# Fitting a nanobody around a histidine on a phage tail protein

A histidine on one helix of our target, a phage tail protein, lies where two loops of a 125-residue nanobody meet. The CDR2 loop gathers around it, while CDR3 hydrogen-bonds to its backbone.

The target sequence: MATTCRTADGDMLDSLCYHVYGHLLGCVEATLDANPGLADEQQPFRAGLLISFPDMPVVNVEQVRLWD

The starting nanobody: QVQLVESGGGSVQAGGSLRLSCAASGSTSSIVTMGWFRQAPGKEREGVAALDVIFDITYYANSVKGRFTVSLDNAKNTVYLQMNSLKPEDTALYYCAASDGPGILRFWRGEADYWGQGTQVTVSA

Predicted starting complex, target first:
Amino acid sequence: MATTCRTADGDMLDSLCYHVYGHLLGCVEATLDANPGLADEQQPFRAGLLISFPDMPVVNVEQVRLWD
Amino acid sequence: QVQLVESGGGSVQAGGSLRLSCAASGSTSSIVTMGWFRQAPGKEREGVAALDVIFDITYYANSVKGRFTVSLDNAKNTVYLQMNSLKPEDTALYYCAASDGPGILRFWRGEADYWGQGTQVTVSA
């Protein structure tokens, strides 16, 4: 189920994504895809933008192949 | 160390309202997410409502959406659950939970660092 957030002055998309998902693997890209026009908004954001955060699969942040 | 103490539980008739409170004490400045879970007899614990206290992001179970509201009083380090239009199906032991880590969806899966002892809510037909 998607989660929606209203921005405050000074919000950054990567920070919002981190607080929604708990990680950033693909999260910003997926959120931009789910919110037409958001990529054109200047960051830091102005207050009052509505951002939908799509559901994403659980991601295992221990990616041994990438580290090894 | 964080301690969470729930209050406000009780018995109410269907259609009624209750407000649960969860007071946090101790090293509370590190808390990022707070919320409520519930467990009915013979059922698995489930998420009810959650709040990211930094960005004010909320998340609700579909079964309570529109009826329950989670909110925070920063001055008192207290999260509330306002429960309206209560149904017998809402009968459960309600737990407050909190996490030092970000990720409201991770919290929702039950990845919380601190748990209260629970407060009983009983909704009679």

That histidine is target His19, and the site extends from its helix to the target's N-terminal strand. Each candidate below is made from the best design so far, called the working design, and compared with it. All structures and outcomes here come from prediction, and none has been measured.

## The CDR3 loop and the N-terminal strand

Q: What does Pro102→Asp do in the nanobody's CDR3?

A: The candidate is predicted to bind worse and is dropped. Pro102 rests against target Tyr18 and His19, and aspartate may suit those rings less well. The variant cannot be placed reliably, so its new contacts are unknown.

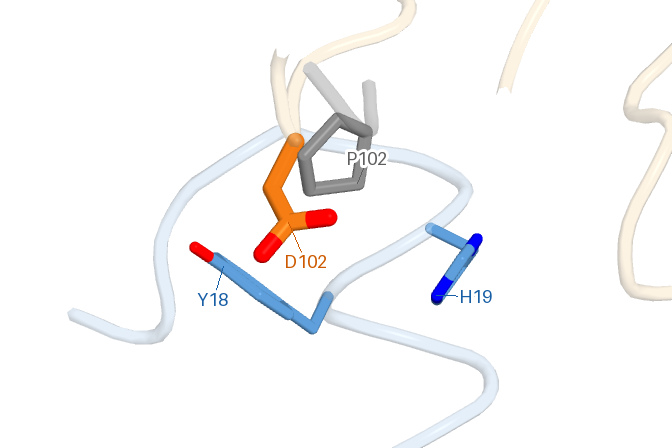
Pro102→Asp is overlaid on the earlier pose, with the old side chain gray, the new one orange, and target Tyr18 and His19 blue. In every panel, a dashed line is a polar contact in that particular model; the text goes by what most predictions agree on, which may be fewer bonds.

Q: How does Arg109→Ser, farther along CDR3, fare?

A: Predicted affinity is about the same, and the starting design stays. Arginine only grazes target Val58 and serine makes no lasting contact, so there seems to be little to lose.

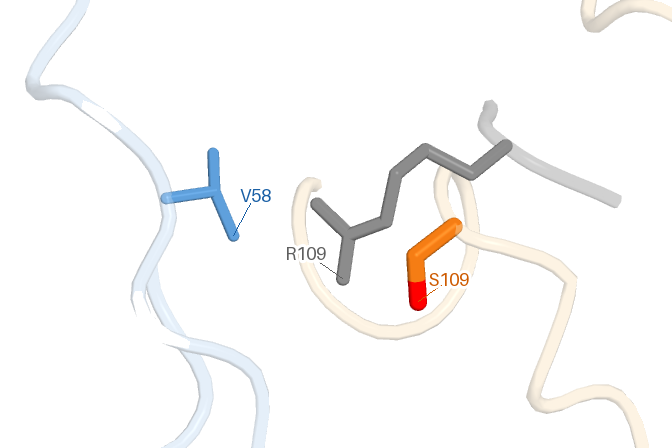
Arg109→Ser is shown beside target Val58.

Q: What happens with Ile57→Val and Tyr59→Lys together in CDR2?

A: Predicted affinity increases greatly, and this becomes the working design. Val57 keeps target Cys5 and Val20 but gives up His19, while Lys59 lies against target Met1 and Thr3 as tyrosine does. Nearby, binder Asp56 and Thr58 gain backbone hydrogen bonds to target Arg6 and Thr4, respectively, much as neighboring strands pair in a sheet. This candidate alone cannot say which substitution is responsible.

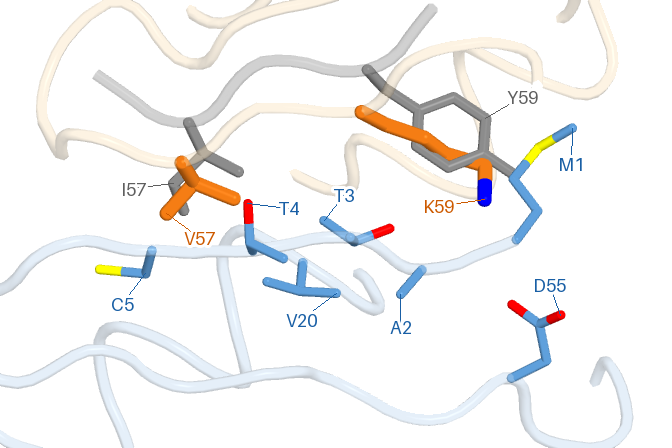
Ile57→Val and Tyr59→Lys appear with target Met1 through Cys5, Val20 and Asp55.

Q: What about Val53→Thr in CDR2 with Arg109→Gly in CDR3?

A: The predicted effect is neutral, and neither is kept. Binder position 53 has no stable contact as valine or threonine. Glycine gives up the arginine's contact with target Val58, apparently at little cost.

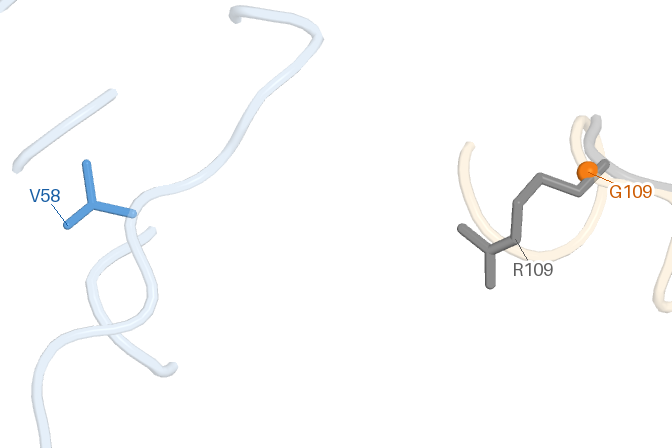
Arg109→Gly is shown near target Val58.

Q: How do Lys59→Gln in CDR2 and Arg106→His in CDR3 compare with the working design?

A: The calculation strongly disfavors the pair. Gln59 stays against target Met1 and Thr3 and even adds hydrogen bonding to Thr3, but binder Asn62 loses Met1. His106 merely brushes target Tyr21 and Gly22, without the arginine's hydrogen bond to the Gly22 backbone. Both substitutions remove a positive charge, and either could be costly.

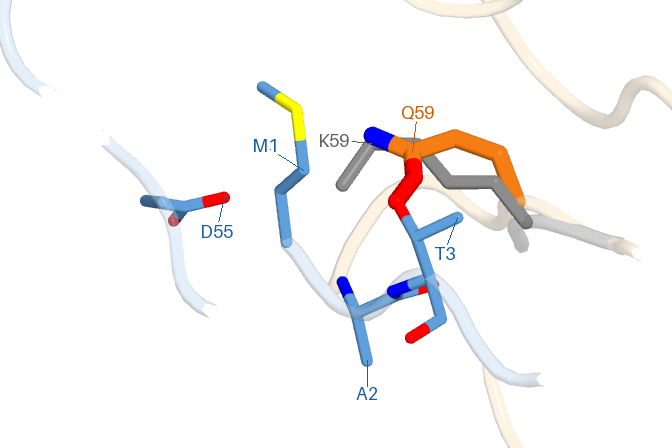
Lys59→Gln appears with target Met1, Ala2, Thr3 and Asp55.

## The helix face and its borders

Q: Does Phe55→Tyr in CDR2 change anything?

A: Predicted binding hardly moves, so phenylalanine stays. Both rings cover target Asp11, Leu16 and His19, though tyrosine loses Ser15. The shared aromatic ring probably does the work, with no evident benefit from the hydroxyl.

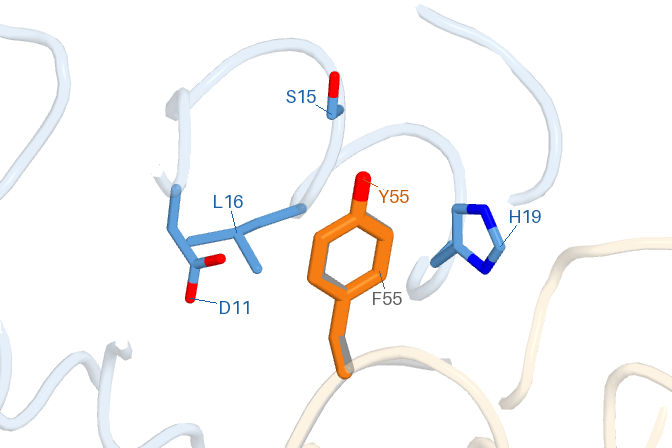
Phe55→Tyr is shown with target Asp11, Ser15, Leu16 and His19.

Q: What follows from Asp52→Leu in CDR2 plus Leu105→Tyr in CDR3?

A: This candidate is predicted to bind far worse. Leu52 still touches target His19 but cannot hydrogen-bond to it as aspartate does, and binder Pro102 loses His19. Tyr105 keeps the leucine's contacts with target Val20 and Tyr21 and adds hydrogen bonds to target Thr3, Asp55 and the Phe53 backbone. Losing the histidine's polar partner may outweigh those gains, or the tyrosine may itself fit poorly.

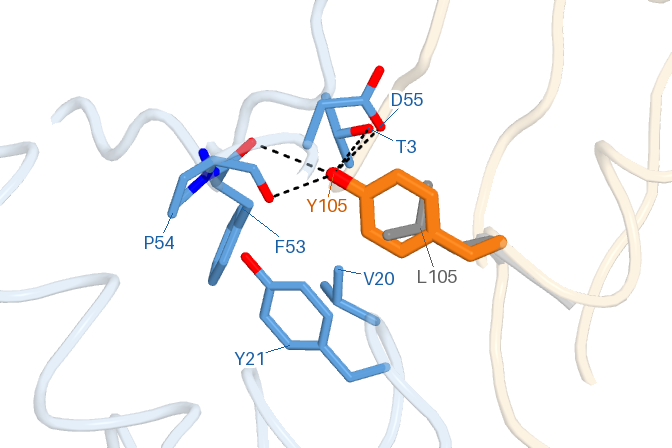
Leu105→Tyr appears among target Thr3, Val20, Tyr21, Phe53, Pro54 and Asp55.

Q: And Asp56→Gly in CDR2, combined with Arg109→Ser?

A: Predicted affinity decreases sharply, and no dependable bound structure emerges. In the working design, Asp56 holds target Arg6 through both backbone pairing and a salt bridge. Since Arg109→Ser alone is neutral in the starting design, suspicion falls on the glycine, which removes the charge and may loosen the strand.

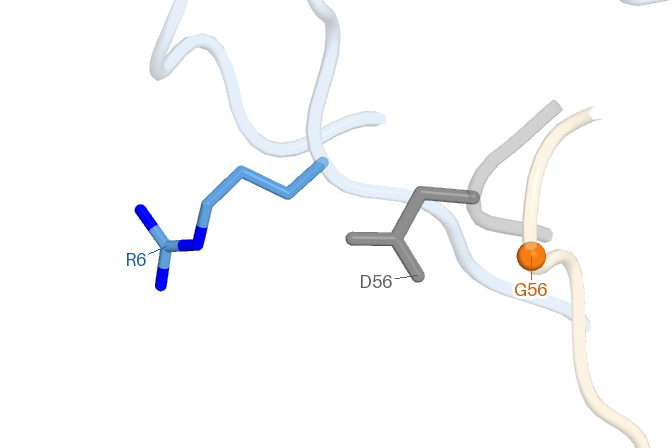
Asp56→Gly is shown beside target Arg6.

Q: What if Lys59→Tyr restores the starting residue at that CDR2 position?

A: The predicted effect is strongly negative. Lysine lies against target Met1 and Thr3, whereas the tyrosine variant has no trustworthy placement. This single substitution shows that Lys59 matters in the model, perhaps because a flexible, positive side chain suits the area near target Asp55.

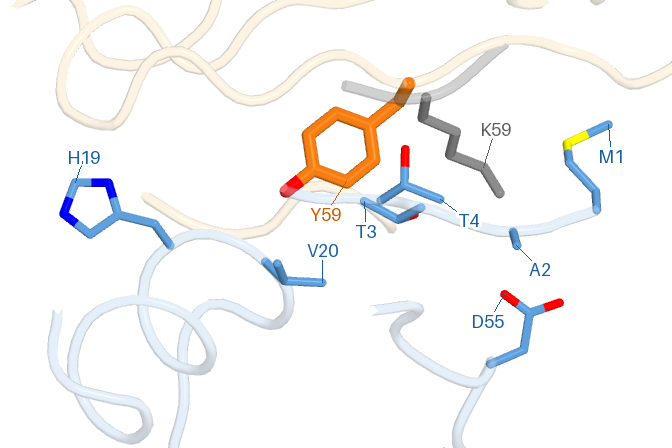
Lys59→Tyr is overlaid on the earlier pose, with target residues including Met1, Thr3 and Asp55.

Q: How does Arg106→Met in CDR3 do on its own?

A: The calculation shows no clear preference, and arginine stays. Methionine loses the hydrogen bond to target Gly22 and only skims Tyr21 and Gly22, as histidine does. That bond therefore looks dispensable, which makes Lys59→Gln the likelier problem in the earlier pair.

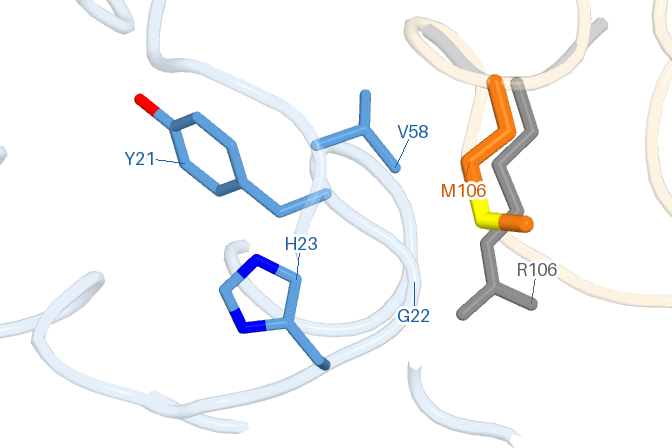
Arg106→Met appears with target Tyr21, Gly22, His23 and Val58.

## Where backbone meets backbone

Q: What comes of Thr58→Arg in CDR2 with Leu105→Trp in CDR3?

A: Predicted affinity decreases. Arg58 keeps the backbone bond to target Thr4 but brings a positive charge close to target Arg6. Trp105 reaches beyond the leucine's contacts to target Thr3, Pro54, Asp55 and Met56, while binder Asn62, Ile104 and Arg109 lose their packing against target Met1, Val20 and Val58, respectively. Charge repulsion and displacement by the bulky ring are both plausible causes.

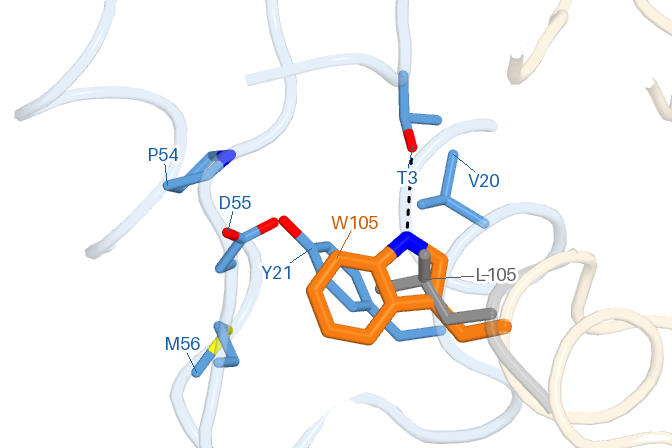
Leu105→Trp is shown with target Thr3, Val20, Tyr21, Pro54, Asp55 and Met56.

Q: How about Lys59→Leu in CDR2 and Ile104→Asn in CDR3?

A: The pair is heavily disfavored by the calculation, and its binding geometry is uncertain. Ile104 normally bonds to the backbone of target His19 and Val20 and leans on Val20, a nonpolar neighbor that asparagine probably suits less well. Leucine also removes the charge at binder position 59, so the blame cannot be assigned.

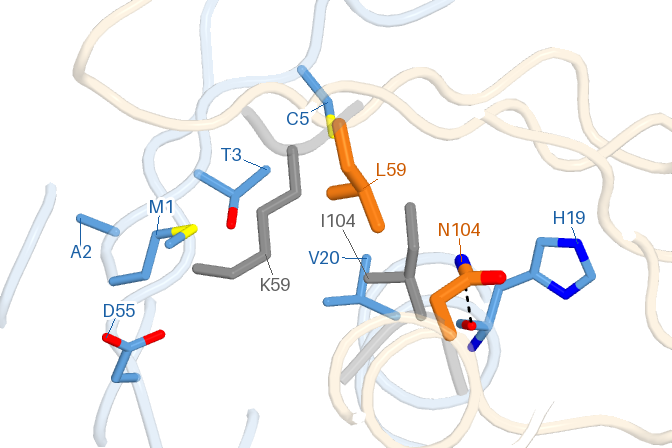
Ile104→Asn and Lys59→Leu appear with target residues including Met1, Thr3, His19, Val20 and Asp55.

Q: What is the effect of Lys59→Asn alongside Gly103→His in CDR3?

A: The candidate is predicted to bind much worse, with no convincing docked arrangement. Gly103 makes a backbone hydrogen bond with target His19, an approach that may leave little room for a side chain. Losing Lys59 from beside the target strand could also account for the result.

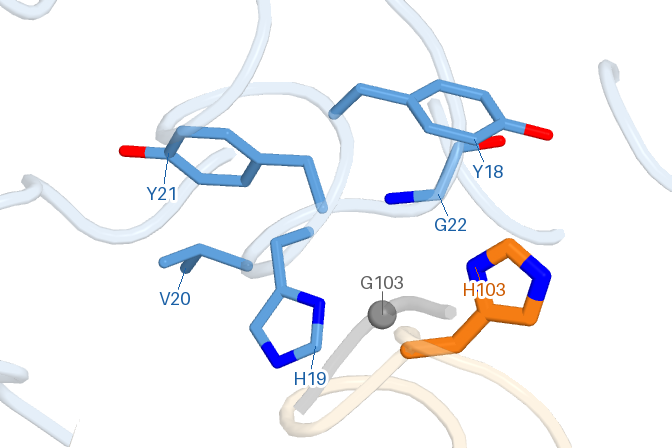
Gly103→His is shown against target Tyr18 through Gly22.

Q: What do Asp52→Tyr in CDR2 and Gly103→Leu in CDR3 do together?

A: Their predicted effect is large and negative, and the complex cannot be modelled with confidence. Both original residues hydrogen-bond to target His19. Larger replacements could crowd the histidine, although neither is tested alone.

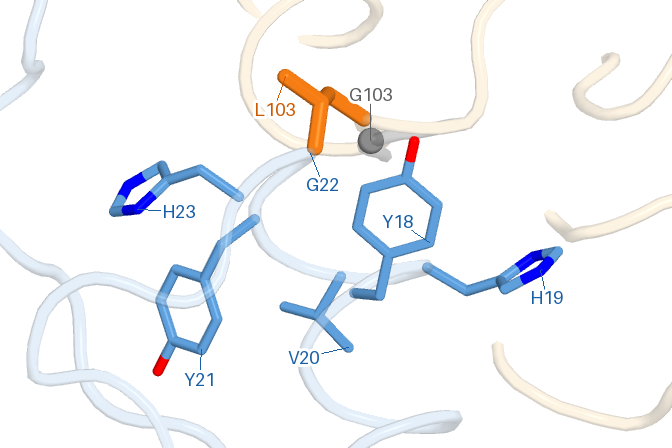
Gly103→Leu is overlaid on the earlier pose beside target Tyr18 through His23.

Q: Where do Asp56→Glu in CDR2 and Leu105→Arg in CDR3 lead?

A: Predicted affinity falls steeply, leaving no reliable structure to inspect. Glutamate keeps the charge that pairs with target Arg6, but its extra length may spoil the geometry. Arginine puts a charge where leucine meets target Val20 and Tyr21, which could be just as damaging.

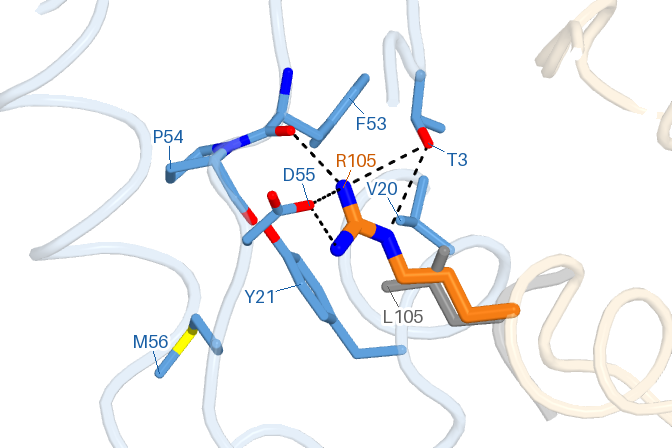
Leu105→Arg appears with target residues including Val20, Tyr21, Phe53 and Asp55.

## Side chains around target His19 and Val20

Q: The working design still carries Val57 and Lys59 in CDR2, so what does Val57→Ile do?

A: It is predicted to bind better and becomes the working design. Isoleucine keeps target Cys5 and Val20 and also reaches Leu16, although binder Trp108 loses target Met1. The extra carbon probably fills nonpolar space between strand and helix. Tyr59→Lys is now the only difference from the start, so it earns the credit for the earlier gain.

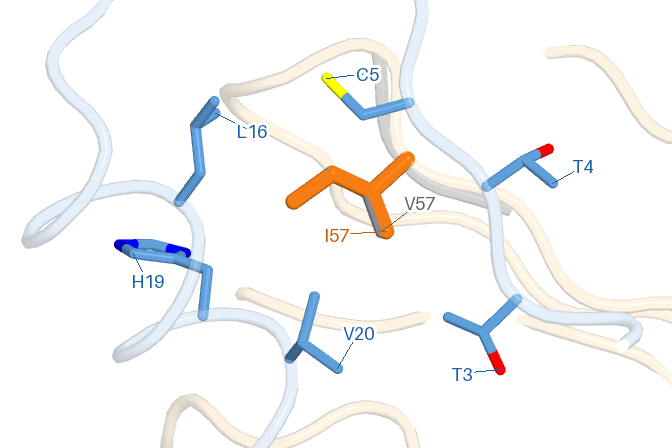
Val57→Ile is shown with target Thr3, Thr4, Cys5, Leu16, His19 and Val20.

Q: How do Val32→Phe in CDR1 and Leu105→Met in CDR3 fare?

A: The calculation favors them, and both are carried forward. Phe32 settles against target His19, which valine scarcely reaches. Met105 retains target Val20 and Tyr21 and adds Thr3, Phe53 and Asp55, perhaps because an unbranched chain can follow the surface. Binder Pro102 trades target His19 for Gly22, and binder Trp108 regains target Met1. Either substitution, or both, could supply the gain.

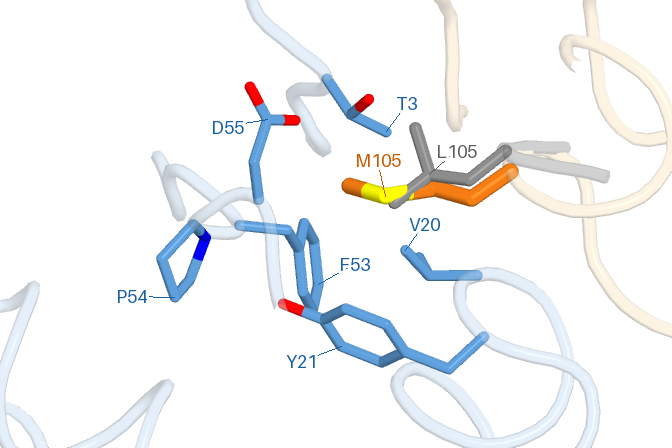
Leu105→Met appears among target Thr3, Val20, Tyr21, Phe53, Pro54 and Asp55.

Q: What about the CDR2 neighbors Ile57→Met and Thr58→Ile?

A: Predicted binding is far weaker. Met57 adds target His19 to the isoleucine's contacts, Ile58 keeps the backbone bond to target Thr4, and binder Ile104 gains target Thr3. However, binder Lys59 loses its packing and hydrogen bond with Thr3, and binder Asn62 loses its bond to the target Met1 backbone. The pair seems to disturb the fit along the N-terminal strand.

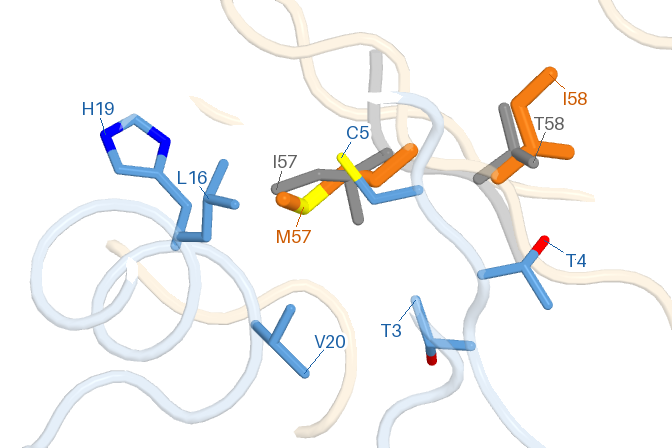
Ile57→Met and Thr58→Ile are shown with target Thr3, Thr4, Cys5, Leu16, His19 and Val20.

Q: What happens with Pro102→Ala and Arg109→Lys in CDR3?

A: The predicted effect is negative, and neither is kept. Alanine loses the proline's contacts with target Tyr18 and Gly22, and lysine loses target Val58. Other substitutions at binder position 109 can be tolerated, so the missing proline ring is the likelier cause.

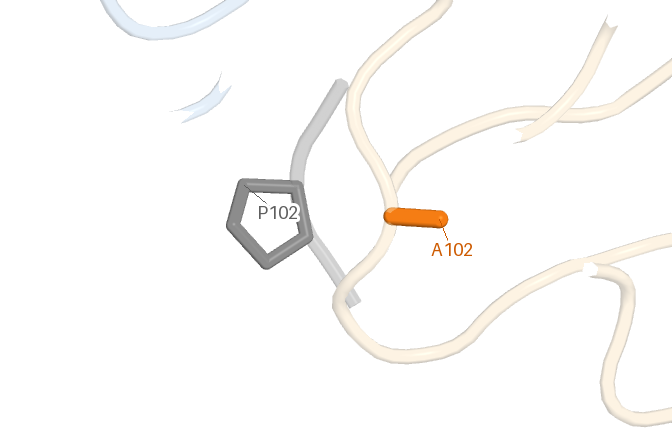
Pro102→Ala is shown with the old binder overlaid on the new pose.

## The whole interface

The best design overall carries Val32→Phe, Tyr59→Lys and Leu105→Met. It is predicted to bind far better than the starting nanobody, and its interface is modelled with confidence.

Its sequence: QVQLVESGGGSVQAGGSLRLSCAASGSTSSIFTMGWFRQAPGKEREGVAALDVIFDITKYANSVKGRFTVSLDNAKNTVYLQMNSLKPEDTALYYCAASDGPGIMRFWRGEADYWGQGTQVTVSA

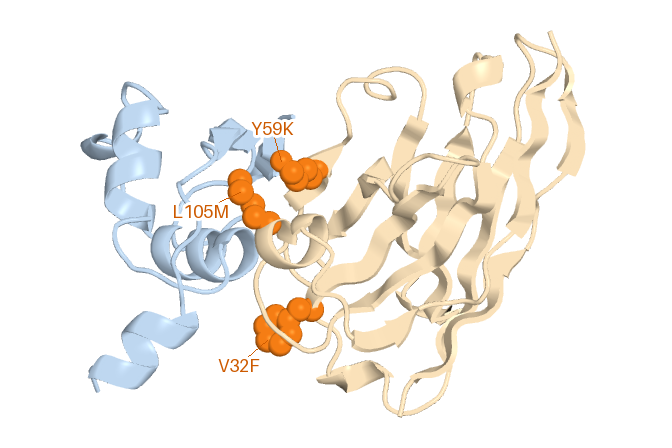
The final complex has the target in pale blue and the binder in pale orange, with side chains that differ from the start as orange spheres.

Along the target's N-terminal strand, the predictions favor a CDR2 that pairs backbone to backbone through Asp56 and Thr58. The clearest preference is lysine at binder position 59, which in the final model hydrogen-bonds to target Met1 and Thr3 and forms a salt bridge with target Asp55. Isoleucine is favored over valine at binder position 57, against target Cys5, Leu16 and Val20.

Around target His19, the favored binder offers a polar partner in Asp52, aromatic rings at positions 32 and 55, and a close-fitting CDR3 with Pro102, Gly103, Ile104 and a flexible, nonpolar Met105. Much of that evidence comes from paired substitutions, so the individual preferences are less certain. Binder positions 53, 106 and 109 appear more forgiving.

The calculations argue against replacing binder Lys59 or Asp56, putting bulk at positions 52 and 103, placing polar or charged side chains against target Val20, and bringing positive charge near target Arg6. They favor extra nonpolar packing where it leaves the existing hydrogen bonds to the strand and helix in place.